Designing an antibody Fv against a Fusobacterium MoaD/ThiS family protein

The site on this MoaD/ThiS family protein from Fusobacterium posed a problem of mixed chemistry. A binder had to cover hydrophobic side chains on the strands while accommodating nearby lysines, an acidic loop and the polar backbone of the C-terminal tail. All structures and binding changes here were a model's predictions for each variant, not measurements.

Target sequence: MKINVKYLTKVQKVLGKKKEEFEIEQETDIKSFIENYLLKKHRELKDVFFSNGSYNEEILIFLNDNQETIEGSAKLGEGDNLTFMVAISGG

Starting Fv: VH: QVQLVQSGAEVKKPGASVKVSCKASGYTFEDYLINWVRQAPGQGLEWMGWIIPDAELKNYAQKVQGRVTMTADTSTSTAYMDLRSLRSDDTAVYYCARLDLDRGIDGLDVWGQGTTVTVSS VL: DIVMTQTPLSLSVTPGQPASISCKSSQSVLSTNGINTLYWYLQKPGQPPQLLIYKASNRFSGVPDRFSGSGSGTDFTLKISRVEAEDVGIYYCMQNSRFTLTFGQGTKVEIK

Structure prediction before any mutation:
């Protein structure tokens, strides 16, 4: 399955790219995608996605047109568009 | 010079649609969200929604959900707001404004000049 | 939605005197990173709104130092230490929590 990923704001700046395709073997939730695909490929995003040993609450996630949470049950499938951004610039 | 320039005034009948344009210049269009805010005569500011131009992701205010479509054309640095099934209480000045998410402001820092939309029978 | 309530709704000020505007939110606008997502705007007659204060207390570029913002969580204040003729207009607070923006009703400031 092919997932279209877009990166905005701080996520884009840290990674140095705006978009990317991922090949996933089966439907997966957003948390598993981040941990097993995104952060495996792009270790430099760890400090963007984690703060004080937990997920950064200022990360915004959009699956197609819907805002989702990291801990949500939404599943990624063929042709889905997944967007990551940081909403509030941290101090 | 950073600038948002909007299309001209519109006069519409109830049930019609209006499409307002917002052309950006002087900055990297895809780095900022475009928000739409309206102001009815003698009233306060009402947020209508935003679009992320590069991703074309949108978030609409519940009051206008189902009647509004926001789009962007990154090749022309232009955002659009299309409001359908117009009613007399849609009479307002419509503003576009950019929102900076990555420069430490995180607020509406530049506004267009406004577009007056009048809906009358 | 987070409701933003401004008081007073109208204010008549002698030139050179201070002005103070209150903005209260129906729930906290303090982010988990300790940032107040609260903004102040001025709409001068016949003009679009312009940003004055971002993140509760930071003056935007070019804003005179007679404008100051304070507060945290649910209670915020905009102060103008000495009102000038060019400060006439409608002042709005705005919150930007959870990416759903809401404005206060506005406070009209006039010179008497």
């Amino acid at each position: 399955m092919k997932i279209n990923v877009k990166y905005l704001t701080k996520v884009q700046k840290v990674l140095g790219k705006k978009k990317e395709e991922f090949e996933i073997e089966q439907e997966t939730d957003i948390k598993s995608f981040i941990e097993n695909y995104l952060l495996k490929k792009h270790r430099e995003l760890k400090d963007v996605f984690f703060s004080n040993g937990s997920y950064n609450e200022e990360i915004l996630i959009f699956l197609n047109d819907n805002q989702e949470t990291i801990e949500g049950s939404a599943k990624l499938g063929e042709g889905d568009n997944l967007t990551f951004m940081v909403a509030i610039s941290g101090g | 010079q950073v600038q948002l320039v909007q299309s001209g005034a519109e006069v519409k009948k109830p049930g019609a649609s209006v499409k307002v344009s917002c052309k950006a210049s002087g900055y990297t269009f895809e780095d900022y969200l475009i928000n739409w805010v309206r102001q009815a005569p003698g009233q306060g500011l009402e947020w209508m929604g935003w679009i992320i131009p590069d991703a074309e992701l949108k978030n609409y205010a519940q009051k206008v959900q189902g009647r509004v479509t926001m789009t962007a054309d990154t090749s022309t640095s232009t955002a659009y707001m299309d409001l359908r099934s117009l009613r007399s209480d849609d009479t307002a000045v419509y503003y576009c404004a950019r929102l900076d998410l990555d420069r430490g402001i995180d607020g509406l820092d530049v506004w267009g000049q406004g577009t007056t939309v009048t809906v009358s029978s | 939605d987070i409701v933003m309530t401004q008081t007073p709704l109208s204010l008549s000020v002698t030139p050179g005197q201070p002005a103070s505007i209150s903005c209260k939110s129906s729930q906290s606008v303090l982010s988990t990173n300790g940032i107040n997502t609260l903004y102040w705007y001025l709409q001068k007659p016949g003009q679009p709104p312009q940003l004055l204060i971002y993140k509760a207390s930071n003056r935007f570029s070019g804003v005179p130092d007679r404008f100051s913002g304070s507060g945290s969580g649910t209670d915020f204040t905009l102060k103008i230490s000495r009102v000038e003729a060019e400060d006439v207009g409608i002042y709005y607070c705005m919150q930007n929590s959870r990416f759903t923006l809401t404005f206060g009703q506005g406070t009209k400031v006039e010179i008497k």

Numbering is sequential along each chain, and binder residues are marked heavy or light. In the starting design, heavy W50, I52 and L57 of CDR-H2, together with light F99, covered target L8, L60, F62 and M85. Heavy D102 formed a salt bridge with target K13, while heavy D106 and light I35 and T37 gathered around target I88 in the tail. A script chose the substitutions and made each mutant from the best design so far.

Our model estimated that heavy L57M with heavy K58D diminished binding. In CDR-H2, the leucine had rested against target F62 and T83, and the lysine had grazed target D65. The mutant could not be placed reliably. An aspartate near target D65 may have been repelled, but the methionine could also have been responsible.

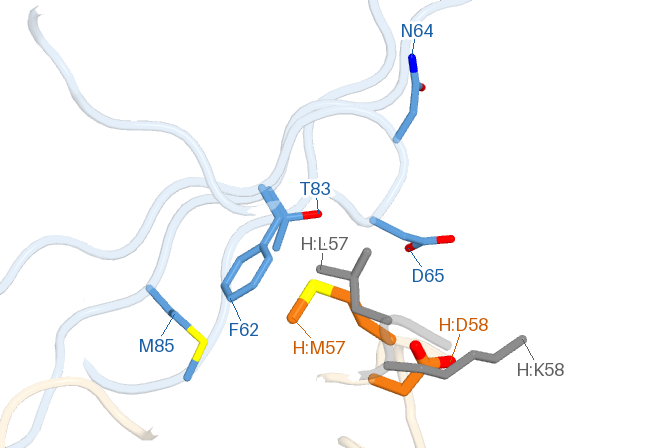
Heavy L57M and K58D near target F62, N64, D65, T83 and M85, with old side chains gray, new ones orange and target residues blue. Dashes in these pictures mark polar contacts in a single prediction; some don't hold up in repeat predictions, and the text doesn't count them.

Introduced into the binder, light S31D and T37D compromised the predicted affinity. In CDR-L1, the serine had lightly touched target E58 and the threonine had lain against target I88. No dependable binding geometry emerged, plausibly because one new carboxylate faced an acid and the other a hydrophobic side chain. The starting design stayed.

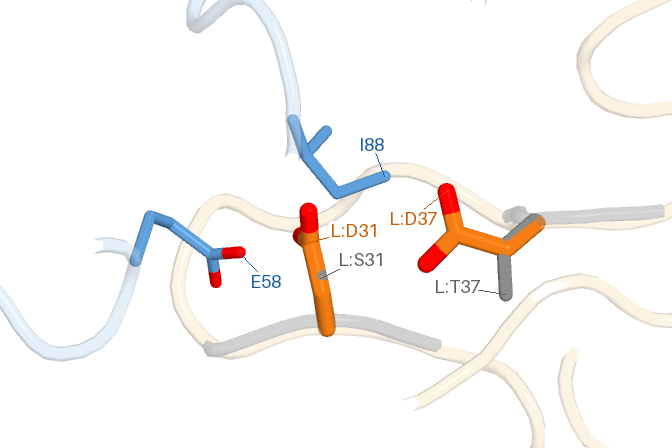
Light S31D and T37D laid onto the earlier design's pose, with target E58 and I88.

Heavy I52Y with light T32S — predicted call: far better. The tyrosine covered target L8 and M85, as the isoleucine had. The serine kept the contact with target E57 and added hydrogen bonds to target E58 through both backbone and side chain, although heavy D102 lost its salt bridge. The new bonds, the broader aromatic surface or both may have helped. This became the best design so far.

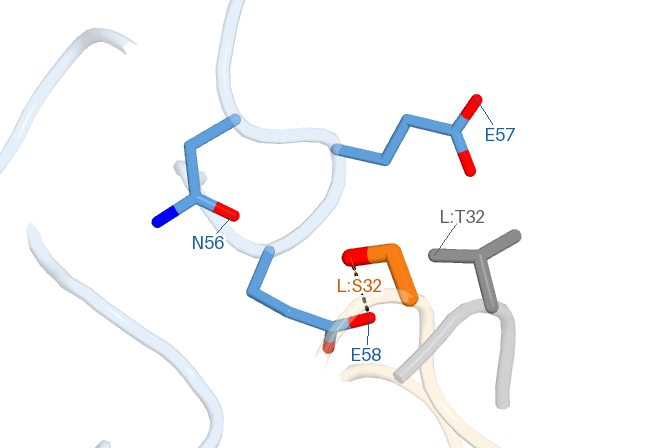
Light T32S beside target N56, E57 and E58.

Our model estimated that heavy Y52N with light R98K weakened binding. The asparagine still reached target L8 but no longer M85. In CDR-L3, the lysine preserved the arginine's hydrogen bond to the target E57 backbone and its contact with target L60. A small polar residue may have covered the hydrophobic strands poorly, though the lysine could not be excluded as a cause. Neither was kept.

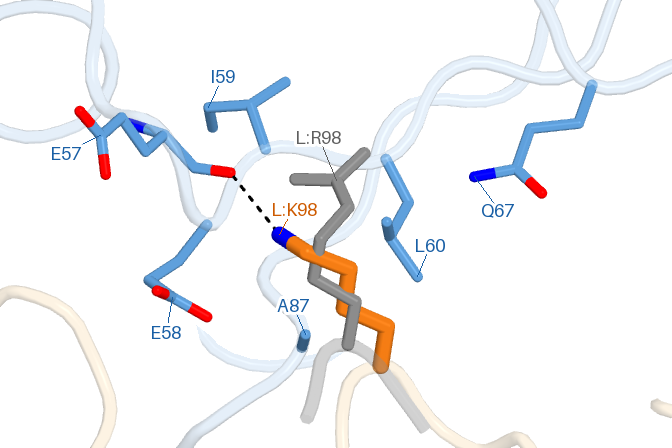
Light R98K with target E57, E58, I59, L60, Q67 and A87.

Introduced together, light S31N and R98G gave a lower predicted affinity and were dropped. The asparagine made fuller contact with target E58, but the glycine gave up the bond to the target E57 backbone and only brushed target L60 and A87. Light S32 also lost its backbone hydrogen bond. Removing the long arginine probably cost more than the asparagine returned.

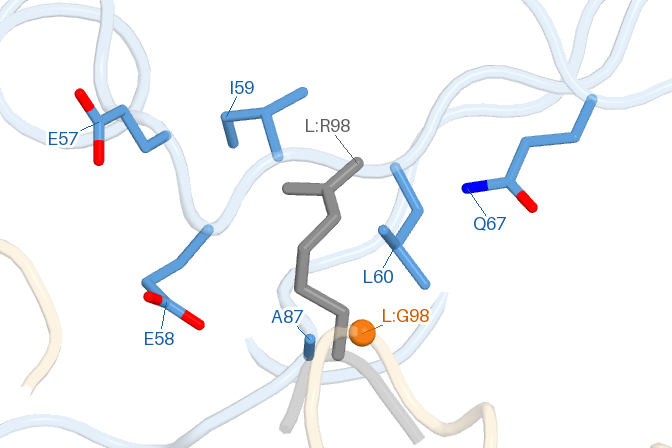
Light R98G with target E57, E58, I59, L60, Q67 and A87.

Heavy E30D with heavy L101H — predicted call: better. Heavy position 30, in CDR-H1, made no lasting contact with either acid in place, and the CDR-H3 histidine lay against target T9 just as the leucine had. Elsewhere, heavy D102 regained its salt bridge, heavy W50 reached target M85 and heavy D106 met target I88, while other contacts lapsed, including that of heavy Y52 with target M85. The benefit may thus have been indirect. Both substitutions were carried forward.

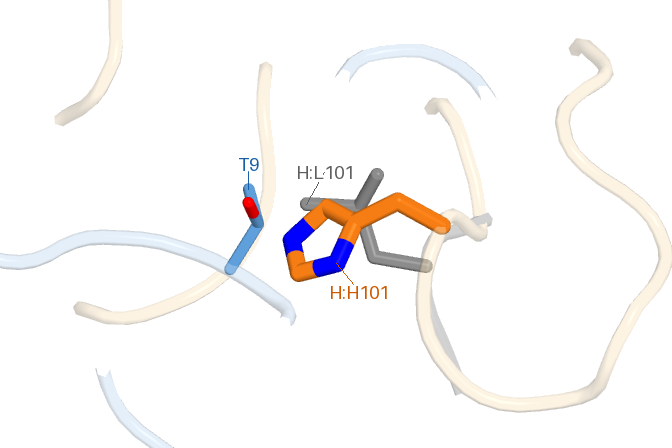
Heavy L101H beside target T9.

Our model estimated that light S32T, N33S and R98G greatly diminished binding. The threonine rearranged the hydrogen bonds at the acidic loop, losing the side-chain bond to target E58 and adding bonds to target S51 and N56. The serine lost the asparagine's bond to the target I88 backbone, and the glycine lost the arginine's bonds to the backbone of target E57 and I59. Those backbone anchors may have mattered more than their replacements. The mutant was discarded.

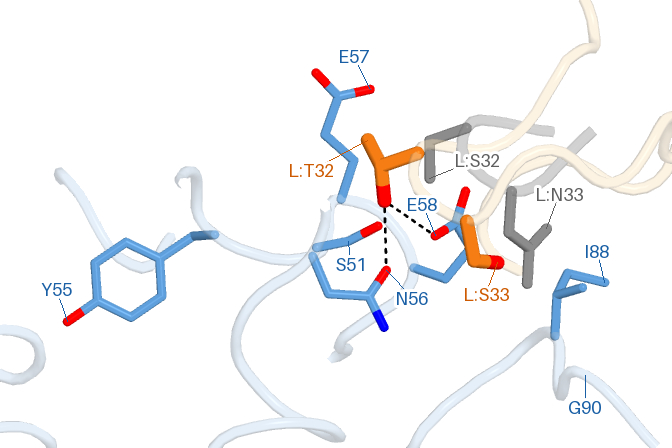
Light S32T and N33S with target S51, Y55, N56, E57, E58, I88 and G90.

Placed in the binder, heavy D31N and Y52T severely compromised the predicted affinity. The aspartate had formed a salt bridge with target K18, and the tyrosine had covered target L8. The model found no convincing arrangement for this mutant, so the missing charge and the missing ring remained possible explanations only.

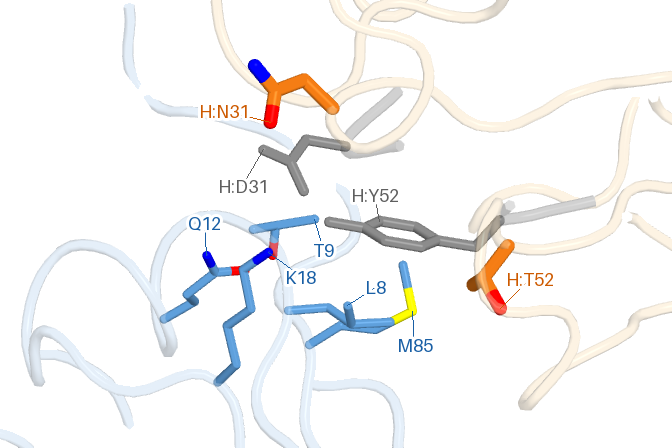
Heavy Y52T and D31N with target L8, T9, Q12, K18 and M85.

Light S31L with light R98L — predicted call: worse. Light L31 pressed against target E58 and I88, which the serine had scarcely reached, and light L98 touched target E58, L60 and A87. However, the arginine's hydrogen bonds to the target backbone were gone. Nonpolar contact seemed a poor exchange for polar partners beside an acidic loop.

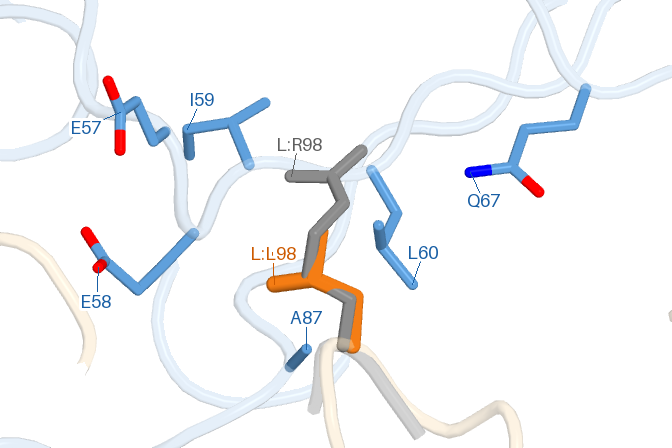
Light R98L with target E57, E58, I59, L60, Q67 and A87.

Our model estimated that heavy L57N, heavy H101E and light F99I sharply reduced binding. The leucine had contacted target F62, the histidine target T9, and the phenylalanine target L60, M85, V86 and A87. The new complex was too uncertain to interpret. A polar asparagine may have suited target F62 poorly, but three parts of the interface had changed at once.

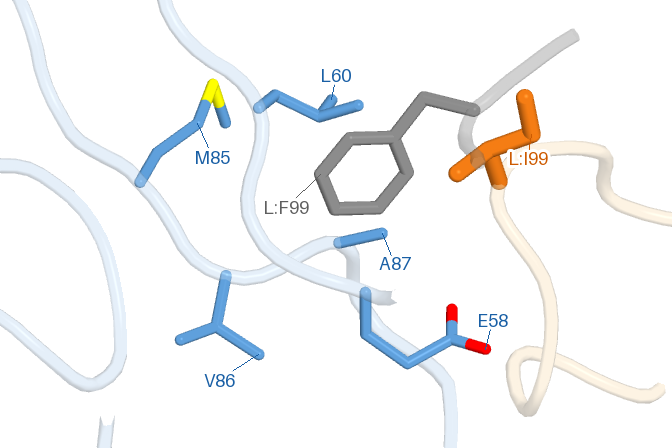
Light F99I with target E58, L60, M85, V86 and A87.

Introduced into the binder, heavy D106F and light T37L gave a much poorer predicted affinity. Both positions touched target I88 before and after, so their contacts did not explain the drop. Elsewhere, heavy D31 lost its salt bridge with target K18 and light F99 lost target V86. The larger hydrophobic residues may have shifted the fit around the tail.

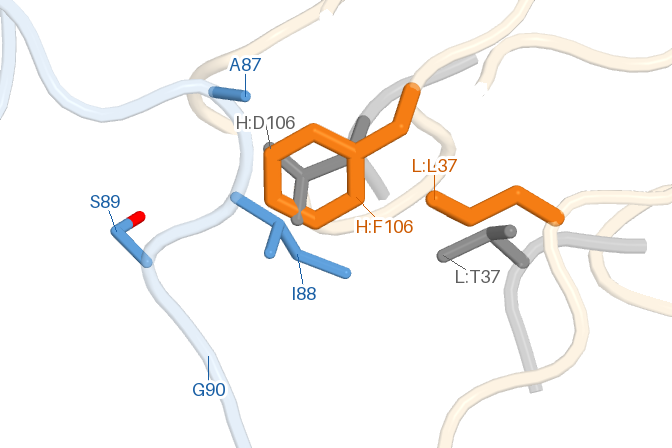
Heavy D106F and light T37L with target A87, I88, S89 and G90.

Heavy D31E with light F99M — predicted call: worse. Despite its unchanged charge, the glutamate did not sustain the salt bridge with target K18. The methionine retained target L60, M85 and A87 but not V86, and heavy W50 lost target M85. New hydrogen bonds from heavy A55 and H101 apparently did not compensate, and the best design so far stood.

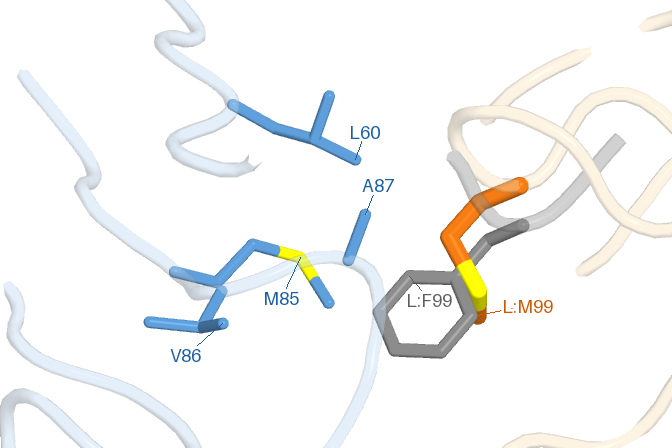
Light F99M with target L60, M85, V86 and A87.

Our model estimated that heavy D54R with light R98K greatly weakened binding. The CDR-H2 aspartate had paired with target K18, and light R98 had bonded to the backbone of target E57 and I59. No trustworthy placement was obtained. Reversing a charge beside target K18 was a likely source of repulsion, although light R98K had also appeared in an earlier losing mutant.

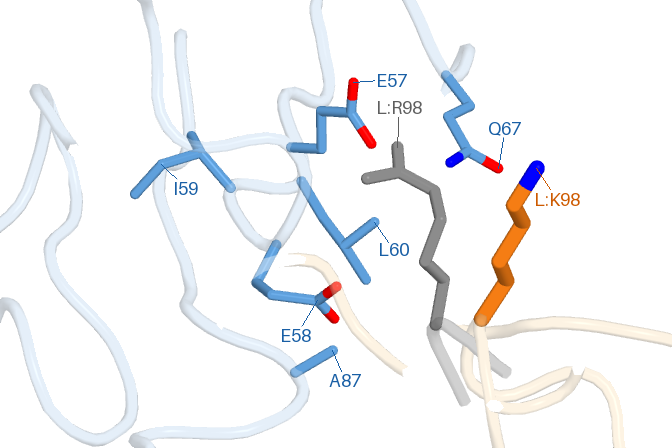
Light R98K laid onto the earlier design's pose, with target E57, E58, I59, L60, Q67 and A87.

Made together, heavy H101L and light N33S lowered the predicted affinity. The restored leucine still touched target T9, whereas the serine lost the bond to the target I88 backbone and found no stable partner. Light I35 and F99 also lost their contacts with target G90 and V86, respectively. The light chain's hold on the tail may have loosened, even though heavy D106 gained bonds to target S89.

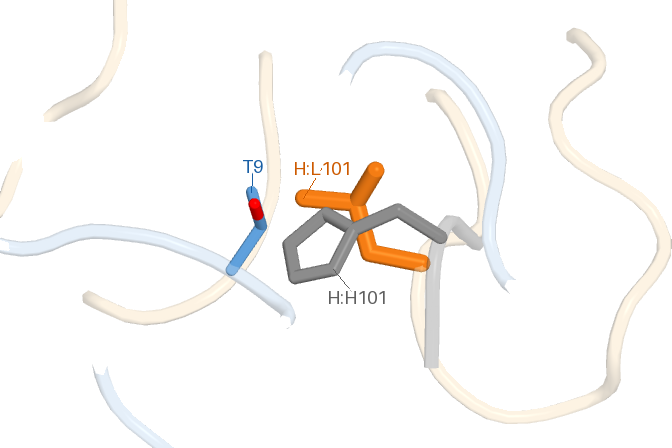
Heavy H101L beside target T9.

Heavy D102W with light F99V — predicted call: far worse. The CDR-H3 aspartate had formed a salt bridge with target K13, which tryptophan cannot do, and valine offered less reach across the patch around target L60 and A87. Either could have hurt, but the model did not settle on a binding mode.

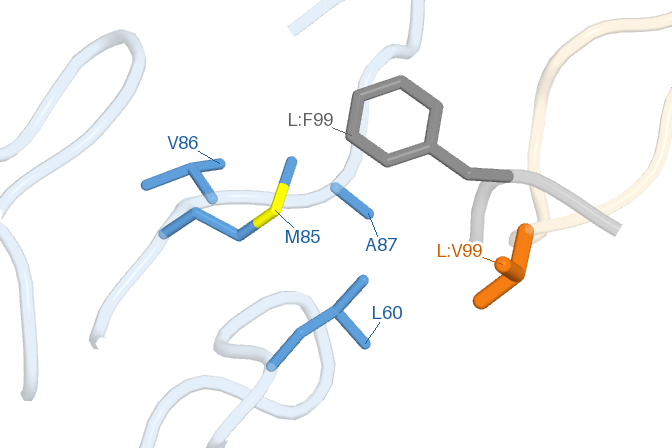
Light F99V with target L60, M85, V86 and A87.

Our model estimated that heavy Y52M with heavy L57E strongly diminished binding. The original residues had covered target L8 and F62, respectively, and the mutant's contacts could not be assigned with confidence. Burying a carboxylate against a phenylalanine would probably be costly, and losing the tyrosine ring may have added to the penalty. The best design so far was unchanged.

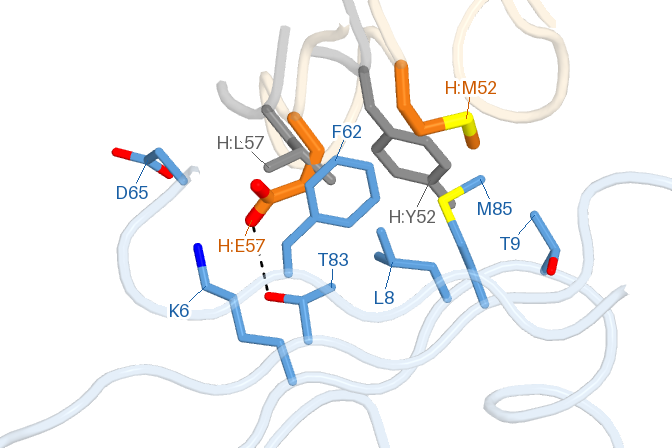
Heavy L57E and Y52M with target K6, L8, T9, F62, D65, T83 and M85.

Introduced into the binder, heavy Y32R, heavy D102E and light F99L improved the predicted affinity. Heavy position 32 had no persistent target contact before or after. The glutamate kept the salt bridge with target K13, and the leucine kept target L60 and A87 while releasing M85 and V86. Heavy D106 gained hydrogen bonds to target S89, but heavy D31 lost its salt bridge. These mixed changes did not clearly explain the gain. All three substitutions were carried forward.

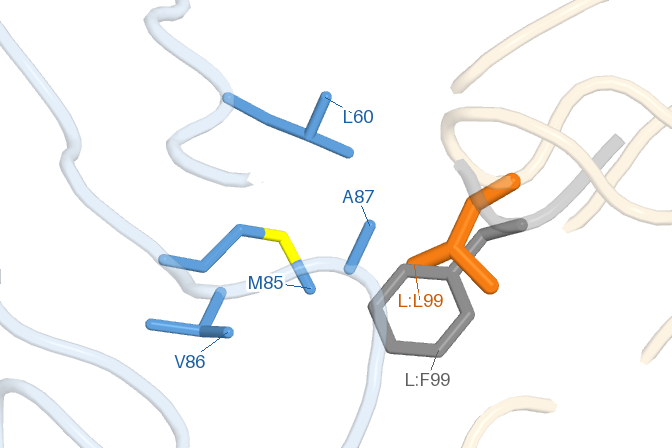
Light F99L with target L60, M85, V86 and A87.

Heavy D30E, heavy I34M and light N33S — predicted call: worse. Neither CDR-H1 position engaged the target steadily in either form. The serine made hydrogen bonds to target E58, which the asparagine had only skimmed in this background, but light I35 lost target I88. The cost may have come from the tail or from changes within the heavy chain, and the mutant was set aside.

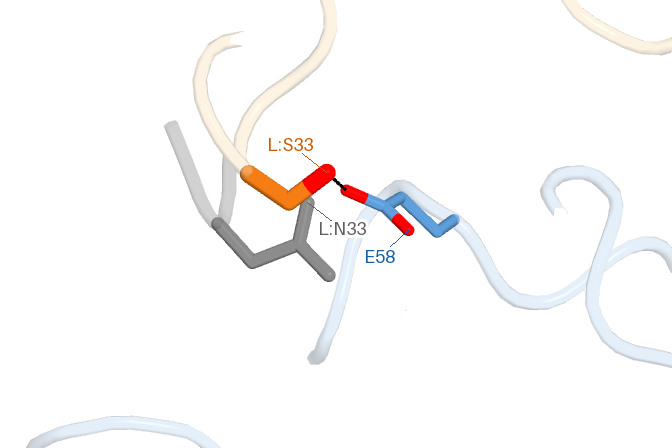
Light N33S beside target E58.

The best design overall carried heavy E30D, Y32R, I52Y, L101H and D102E with light T32S and F99L. It was predicted to bind far better than the start, with moderate confidence in the modelled interface.

Final Fv: VH: QVQLVQSGAEVKKPGASVKVSCKASGYTFDDRLINWVRQAPGQGLEWMGWIYPDAELKNYAQKVQGRVTMTADTSTSTAYMDLRSLRSDDTAVYYCARLDHERGIDGLDVWGQGTTVTVSS VL: DIVMTQTPLSLSVTPGQPASISCKSSQSVLSSNGINTLYWYLQKPGQPPQLLIYKASNRFSGVPDRFSGSGSGTDFTLKISRVEAEDVGIYYCMQNSRLTLTFGQGTKVEIK

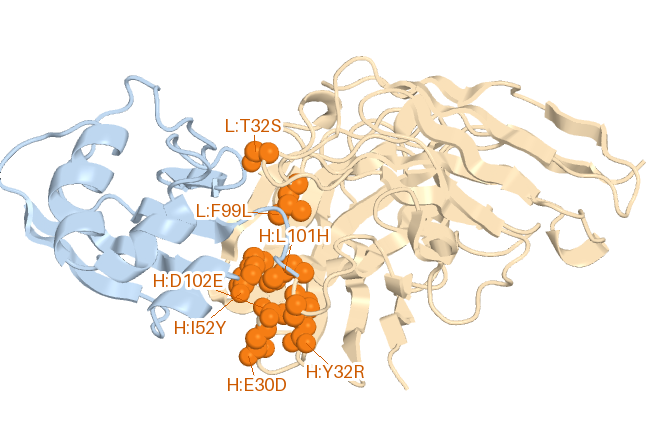
The whole final complex, with the target pale blue, the binder pale orange and side chains that differ from the start as orange spheres.

The predictions favored a hydrophobic center with well-placed polar residues around it, though no substitution was tested alone. At the center, they favored aromatic heavy W50 and Y52 and aliphatic heavy L57 over target L8 and F62, with light L99 against target L60 and A87. Phenylalanine also served at light 99, whereas mutants carrying methionine or the beta-branched isoleucine or valine fared worse.

At the rim, they favored acids at heavy 54 and 102, facing target K18 and K13, and histidine at heavy 101 beside target T9. The acidic loop was best met by small, polar light S32 and by light R98, which bonded to the target E57 backbone while covering target L60. Along the tail, light I35 and T37 flanked target I88 and heavy D106 bonded to target S89. Every mutant that replaced light N33 with serine lost ground.

The predictions argued against polar or charged residues at heavy 57, smaller residues at heavy 52, replacing light R98, enlarging heavy 106 and light 37 with hydrophobic side chains, and placing like charges near target K18, E58 or D65. Extra contacts alone did not guarantee better predicted binding.